We start with an antibody Fv, modelled against the protein RnfH from Gammaproteobacteria.

Here is the target: MSEIRVEVVYALPERQYLRNVTLAEGSSVEQAIVASGLLELRGDIDLQSNKVGIYSRPAKLADVLSDGDRVEIYRPLIADPKELRRQRAEKAKK

And here is the starting design: VH: QVELVQSGAEVKKPGESLKISCKGSGYTFTYDDIGWVRQAPGKGLEWMGIIGPGLGKTRYSPSFQGQVTISADKSISTAYLQWSSLKASDTAMYYCARMLSGYLPSLFDYWGQGTLVTVSS VL: DIALTQPASVSGSPGQSITISCTGTSSDIEDLDYVSWYQQHPGKAPKLMIYEVSKRPSGVSNRFSGSKSGNTASLTISGLQAEDEADYYCSSLVTSLDTYVFGGGTKLTVL

Here is the predicted structure of the unmutated complex.
């Protein structure tokens, strides 16, 4: 059975995680992320909310990978105005 | 500090080959992509393509597919842009830029100084 | 074909605020959520000023701000200074063509 080599990246400010993963041909973005071990390492990754991409473009978890692809797990796209509102509300209680 | 240093200016004739380079330092070269951008004299910026230096996969703008070759040698942290047969219309400034991963889409956050390529008969 | 349209030039006096627009075609409206802005002085490489519509990289003055309304992104420069005189390019990913596009550029003159 043919195999592919892919990279899985999760980048935070000043810290990046890169894992090399060997998968069966026809494997999905989600399968690469699971095989990378990053879900076990980083509790802040949530595949229902984190956007993902292949090689600098948006992708879906079900998208099929090609040899040499890089799967990217993005932090939230939009600045978090709800977090800012929560922080301001917390300060107002004091 | 992130730095991208490009090879020097080139003066060539139509039909000649050329390979220009972009050396990255100050970061882990394989963690981010290298993109190439063309700027013809007095014109705007045009994205040409991208390489992931870790596994060497390339992707080209439709306008440049088949016109140039992008490659990398990760052992020396260097990306390349290459023509097999230059045309006068290839006269331009060529920039490499780091396409920082972890953003959607990737950002062109650090740029090389540019390589001027002049092609004239 | 796919274009990000910018005015060819804008001008302002020191201390004023100016705005540079970047308008996509209707097919590009989704990509304007990812707009970046680049400053280029003559003979120099571009410099990233704004990403993800409104975010500033470390080291970029808060005089530079970005916004979006509909299919138009805007770069606003407040407290205009002579050093702001440069060319400005917007950029976005065009996902339908899997390519990046730069706007045509805007020459800012500080009078």
């Amino acid at each position: 059975m043919s195999e592919i080599r892919v990279e899985v990246v999760y980048a935070l400010p000043e810290r990046q995680y890169l894992r090399n993963v060997t998968l069966a041909e026809g494997s999905s973005v989600e399968q690469a992320i699971v095989a990378s071990g990053l879900l076990e390492l980083r509790g802040d990754i949530d595949l229902q909310s984190n956007k993902v991409g292949i090689y600098s473009r948006p992708a879906k978890l079900a998208d099929v990978l090609s040899d040499g692809d890089r799967v990217e797990i993005y932090r939230p796209l939009i600045a978090d105005p709800k977090e800012l509102r929560r922080q301001r509300a917390e300060k107002a209680k004091k | 500090q992130v730095e991208l240093v490009q090879s020097g200016a080139e003066v060539k004739k139509p039909g000649e080959s050329l390979k220009i380079s972009c050396k990255g330092s100050g970061y882990t070269f394989t963690y981010d992509d290298i993109g190439w951008v063309r700027q013809a004299p007095g014109k705007g910026l045009e994205w040409m393509g991208i390489i992931g230096p870790g596994l060497g996969k390339t992707r080209y703008s439709p306008s440049f597919q088949g016109q140039v070759t992008i490659s990398a040698d990760k052992s020396i942290s260097t990306a390349y842009l290459q023509w097999s047969s230059l045309k006068a219309s290839d006269t331009a400034m060529y920039y490499c830029a780091r396409m920082l991963s972890g953003y959607l889409p990737s950002l062109f956050d650090y740029w090389g100084q540019g390589t001027l390529v002049t092609v004239s008969s | 074909d796919i274009a990000l349209t910018q005015p060819a030039s804008v001008s302002g006096s020191p201390g004023q605020s100016i705005t540079i627009s970047c308008t996509g075609t209707s097919s590009d409206i989704e990509d304007l959520d990812y707009v970046s802005w680049y400053q280029q002085h003559p003979g120099k490489a571009p410099k990233l000023m704004i990403y993800e519509v409104s975010k500033r990289p470390s080291g970029v003055s808060n005089r530079f701000s970005g916004s979006k309304s509909g299919n138009t992104a805007s770069l606003t420069i407040s407290g205009l200074q002579a050093e702001d005189e440069a060319d400005y390019y917007c950029s976005s990913l065009v996902t339908s063509l899997d390519t990046y596009v730069f706007g045509g550029g805007t020459k800012l003159t500080v009078l």

HC and LC mark the antibody's heavy and light chains, each numbered sequentially. Every structure here is computed, and every statement about binding is inferred from those structures, with nothing measured.

The antibody gathers around the target loop running from Y55 to P58. HC D33, K57 and R59 surround target Y55, while HC L104 and LC L93 meet target P58. Salt bridges join HC D33 to target R70, HC K57 to target D69, and LC D98 to target R57, and HC Y31 and L55 rest on the target's strands. Each variant is compared with the parent sequence, meaning the best design so far.

We begin with HC T58->S, which leaves predicted binding about the same. The threonine only grazes target Y55, and the serine has no steady partner, so the missing methyl group seems to matter little. We keep the parent sequence.

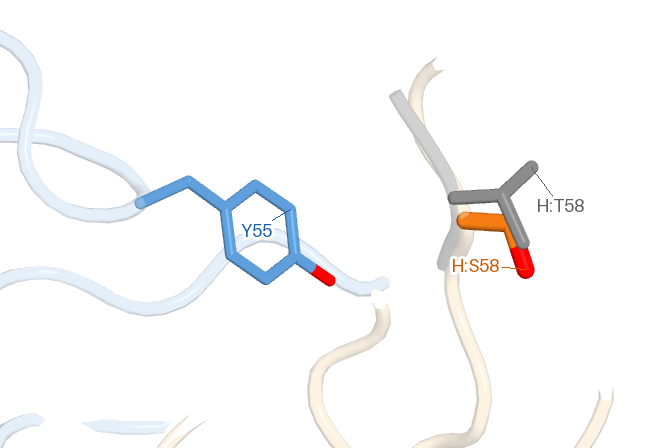
HC T58->S beside target Y55, with the old side chain gray, the new one orange and target residues blue. These views use one predicted model apiece and draw its polar contacts as dashes; the description keeps to bonds found in a majority of the models.

Next, HC M99->N with HC P105->G is predicted to improve binding. The asparagine comes just within reach of target S56, and the glycine forms a backbone-to-backbone hydrogen bond with it. Nearby, HC S101, G102 and Y103 gain hydrogen bonds to the target, though HC D33 and G52 lose theirs. Glycine offers flexibility and a backbone NH that proline lacks, which may let CDR-H3 settle closer, but we cannot separate the edits. Both are carried forward.

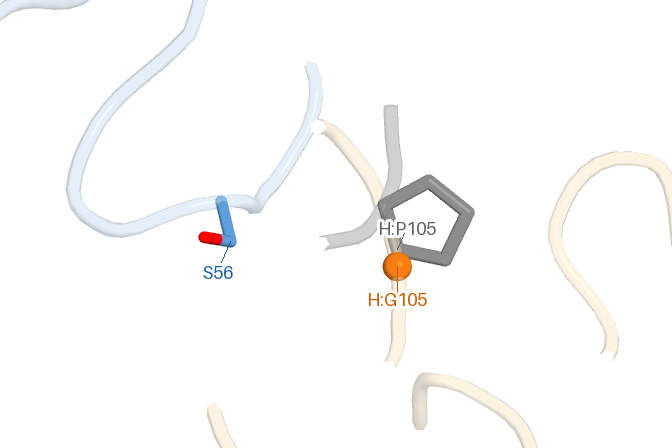
HC P105->G beside target S56.

With HC L104->I and HC S106->G, predicted affinity increases. The isoleucine keeps the leucine's contacts with target P58 and Y74 while leaving R57. The glycine brushes target S56, and HC N99 now hydrogen-bonds to that serine. The pair may refine the fit around this loop, and both join the parent sequence.

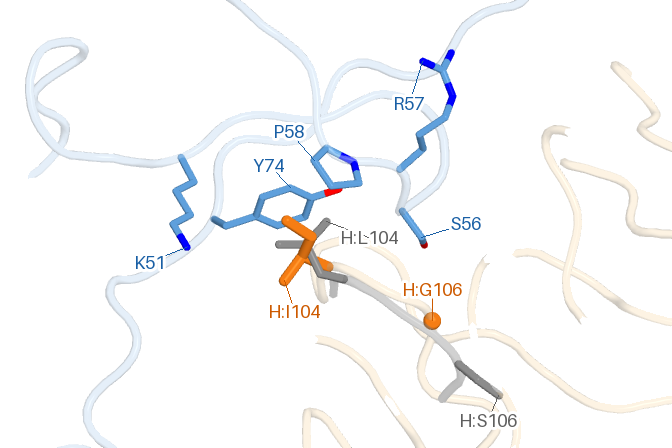
HC L104->I and S106->G among target K51, S56, R57, P58 and Y74.

Now take HC L55->I with HC K57->Q: predicted binding is far weaker. In the parent sequence, the leucine lies against target R5, V6, E7 and G68, and the lysine pairs with target D69. Glutamine cannot supply that charge, which is one possible cause, but the variant has no reliable pose to inspect. We drop it.

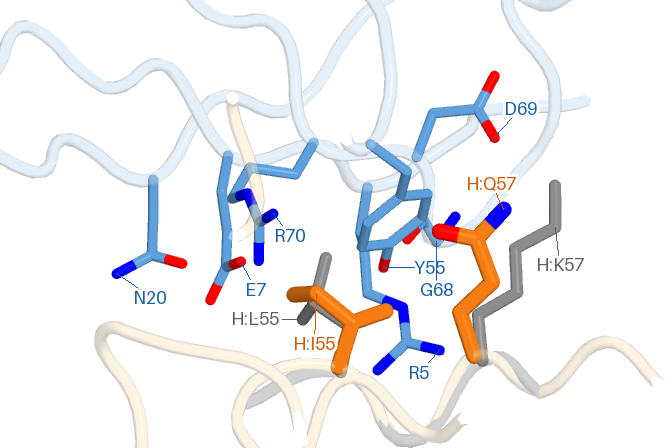
HC L55->I and K57->Q, laid onto the parent sequence's pose, near target R5, E7, Y55, G68 and D69.

HC R59->V, on its own, is predicted to impair binding. The long arginine lies against target Y55, whereas valine only skims target R57. It is probably too short to cover the tyrosine, and the arginine stays.

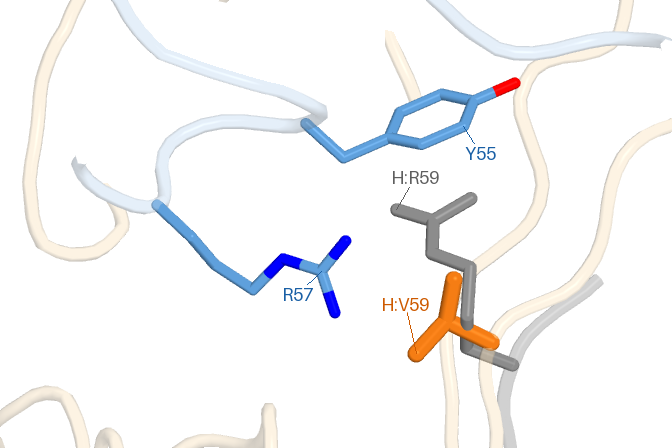
HC R59->V with target Y55 and R57.

When HC G54->V accompanies HC R59->F, predicted affinity decreases sharply. The glycine sits at the edge of target E7, where valine might be crowded, and the arginine covering target Y55 is again replaced. The complex cannot be placed with confidence, so either edit could be responsible. Neither is kept.

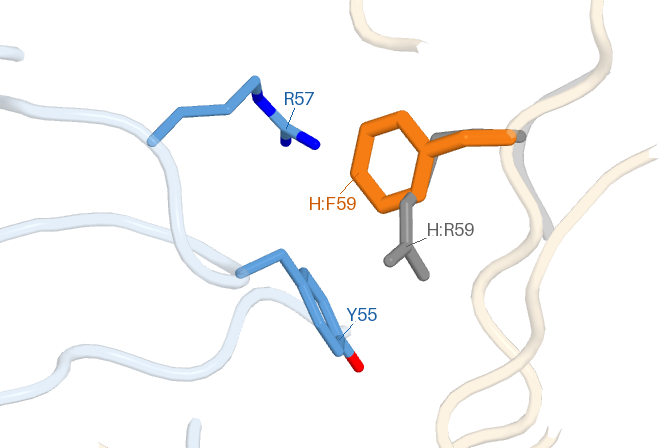
HC R59->F with target Y55 and R57.

The pairing of HC K57->L and HC N99->Q is predicted to be severely damaging. Leucine cannot form the salt bridge to target D69, and the longer glutamine may misplace the amide that bonds to target S56. Without a dependable pose these remain inferences, and the parent sequence stands.

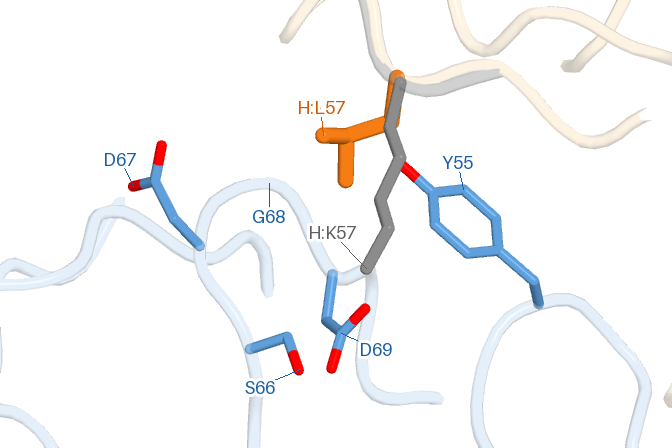
HC K57->L, laid onto the parent sequence's pose, near target Y55, G68 and D69.

For HC G105->A with LC D98->E, predicted binding is much weaker. The glutamate preserves the salt bridge to target R57, but the alanine loses the backbone hydrogen bond to target S56. Proline lacked that bond too, so suspicion falls on losing glycine, although the longer acid may contribute. Both edits are left behind.

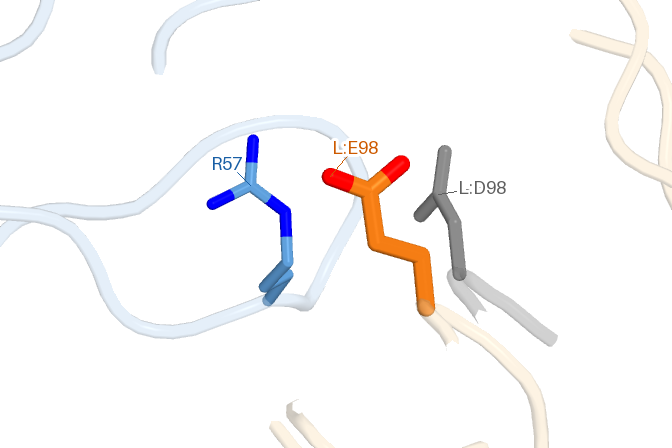
LC D98->E beside target R57.

Moving to CDR-H1, HC T30->F is predicted to be tolerated, with no clear gain. The ring makes fuller contact with target L18 than threonine does, while HC S101 loses a hydrogen bond to target Q16 and its contact with target R70. These changes may cancel, and we retain the threonine.

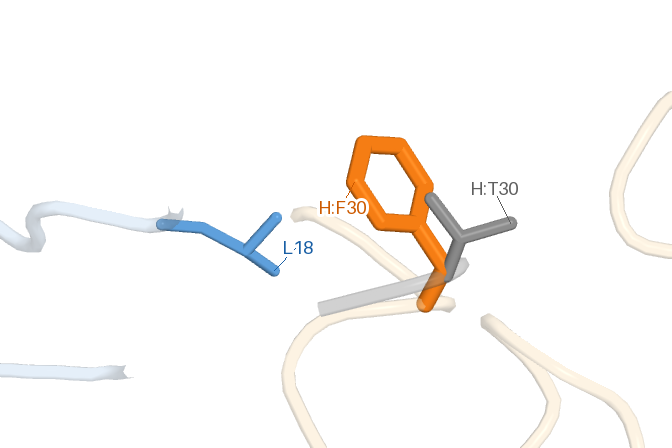
HC T30->F beside target L18.

Combine HC D33->G with LC Y34->F, and predicted affinity decreases. Either aromatic ring rests against target P58, but glycine gives up the salt bridge to target R70. The lost charge pair is the likelier explanation, though this variant does not isolate it. We take neither edit.

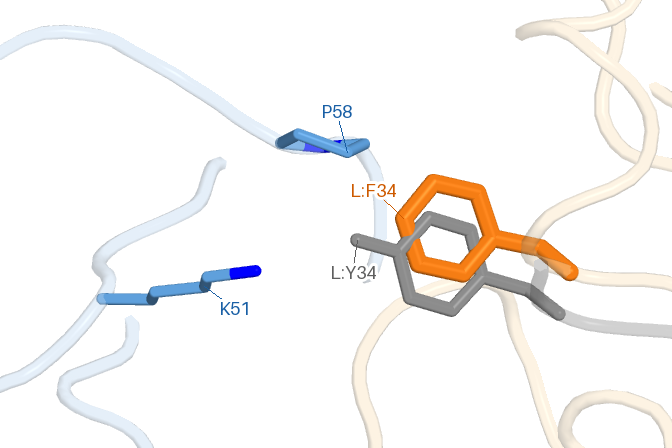
LC Y34->F with target K51 and P58.

HC D33->W alone is predicted to impair binding greatly. Tryptophan leans on target Y55 and R70, but the salt bridge goes, along with HC K57's contact with target Y55 and HC N99's hydrogen bond to target S56. Bulk appears to be a poor substitute for charge here, so the aspartate remains.

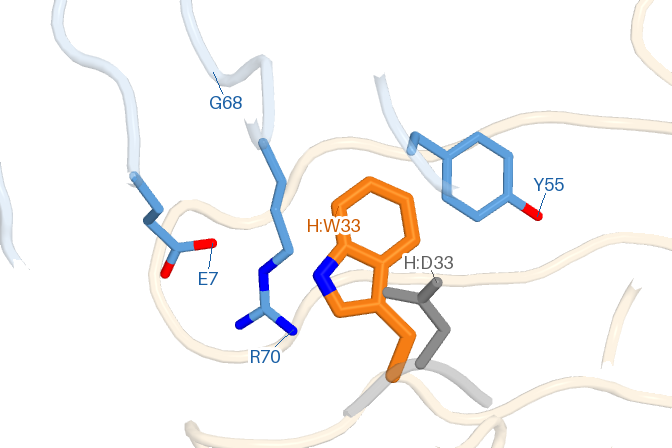
HC D33->W among target E7, Y55, G68 and R70.

In CDR-L3, LC T95->I with LC Y100->N leaves predicted affinity essentially unchanged. LC position 95 trades contact with target R57 for P58, a reasonable partner for isoleucine. The asparagine loses the tyrosine's faint contacts with target Y55 and S56. With no net benefit, the pair is set aside.

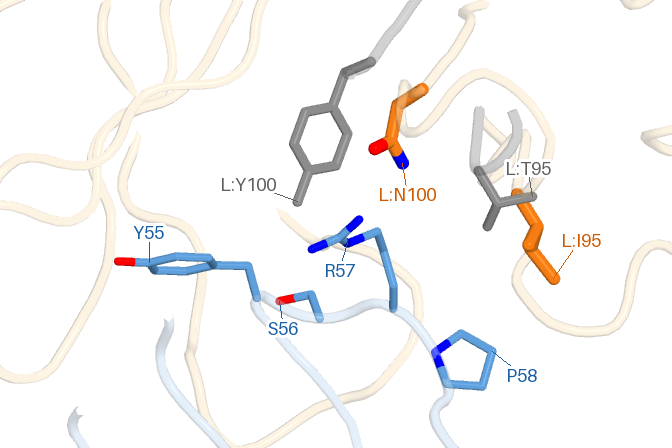
LC T95->I and Y100->N along target Y55, S56, R57 and P58.

Back in CDR-H3, HC S101->L is predicted to be advantageous. The serine hydrogen-bonds to target Q16 and touches R70, while the leucine spreads across target V9, A11, R70 and E72. Covering those small nonpolar residues, and perhaps the carbon stems of the charged ones, seems to outweigh the lost hydrogen bonds, including one from HC Y103 to target S56. The leucine enters the parent sequence.

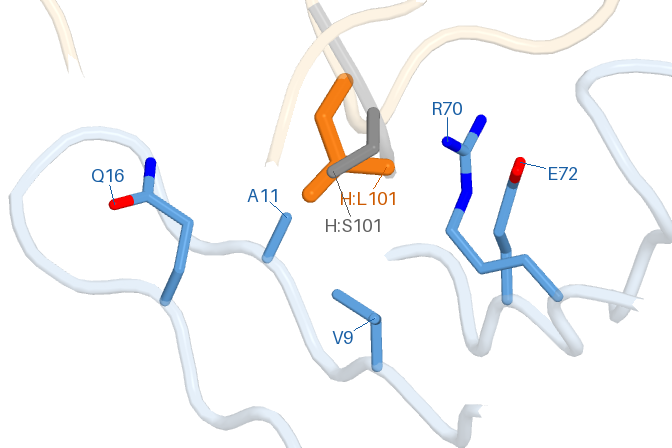
HC S101->L among target V9, A11, Q16, R70 and E72.

With LC Y100->S, predicted affinity decreases steeply. The tyrosine only grazes target S56, serine has no lasting contact, and HC Y31 loses a backbone hydrogen bond to target R70. These contacts do not explain so large an effect, especially as asparagine was tolerated here alongside another edit in an earlier parent sequence. We keep the tyrosine.

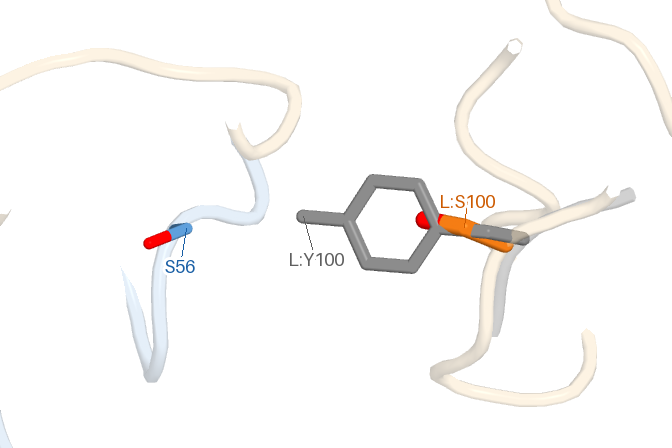
LC Y100->S beside target S56.

HC K57->P together with LC K55->Y is predicted to be highly damaging. The LC lysine has only a glancing contact with target L77, whereas the HC lysine engages target Y55, G68 and D69. Proline removes that charge and could distort CDR-H2, but no trustworthy pose emerges to confirm it. The variant is discarded.

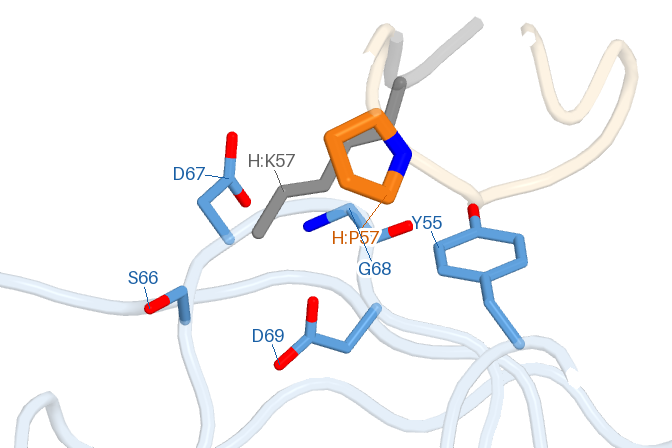
HC K57->P, laid onto the parent sequence's pose, near target Y55, G68 and D69.

For HC K57->F with LC Y34->R, predicted binding is far weaker. Phenylalanine has no charge to offer target D69, and arginine replaces a ring that sits against target P58. The pose is too uncertain to tell which matters more, and neither edit is adopted.

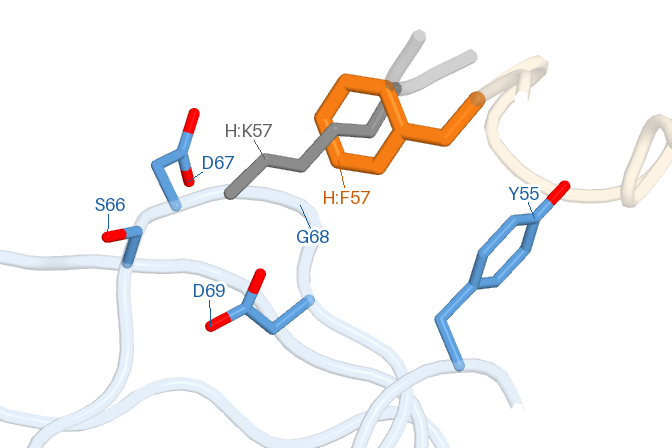
HC K57->F near target Y55, G68 and D69.

The best design of the series therefore carries HC M99->N, S101->L, L104->I, P105->G and S106->G, all in CDR-H3. Its predicted binding is far stronger than that of the starting design, and its interface is modelled with confidence.

Here is its sequence: VH: QVELVQSGAEVKKPGESLKISCKGSGYTFTYDDIGWVRQAPGKGLEWMGIIGPGLGKTRYSPSFQGQVTISADKSISTAYLQWSSLKASDTAMYYCARNLLGYIGGLFDYWGQGTLVTVSS VL: DIALTQPASVSGSPGQSITISCTGTSSDIEDLDYVSWYQQHPGKAPKLMIYEVSKRPSGVSNRFSGSKSGNTASLTISGLQAEDEADYYCSSLVTSLDTYVFGGGTKLTVL

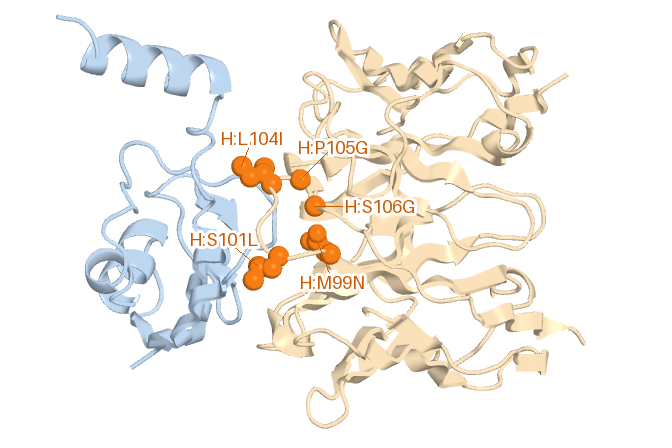
The whole final complex, with the target pale blue, the binder pale orange and side chains that differ from the start as orange spheres.

So what does this target want? The predictions favor a CDR-H3 that fits closely around target S56, with asparagine at HC 99 and glycines at HC 105 and 106. Alongside those, they favor aliphatic side chains: leucine at HC 101 over target V9 and A11, and isoleucine at HC 104 against target K51, P58 and Y74. Of these, only the leucine's benefit is shown by a single edit.

Around that center, they favor keeping complementary charges, with HC D33 facing target R70, HC K57 facing target D69 and LC D98 facing target R57. HC R59 supplies a long side chain for target Y55, LC Y34 a ring for target P58, and HC Y31 and L55 cover the strands.

They argue against tryptophan at HC 33, valine at HC 59 and serine at LC 100. They also suggest leaving HC K57 alone: every variant that replaces it has far weaker predicted binding, although each carries a second edit.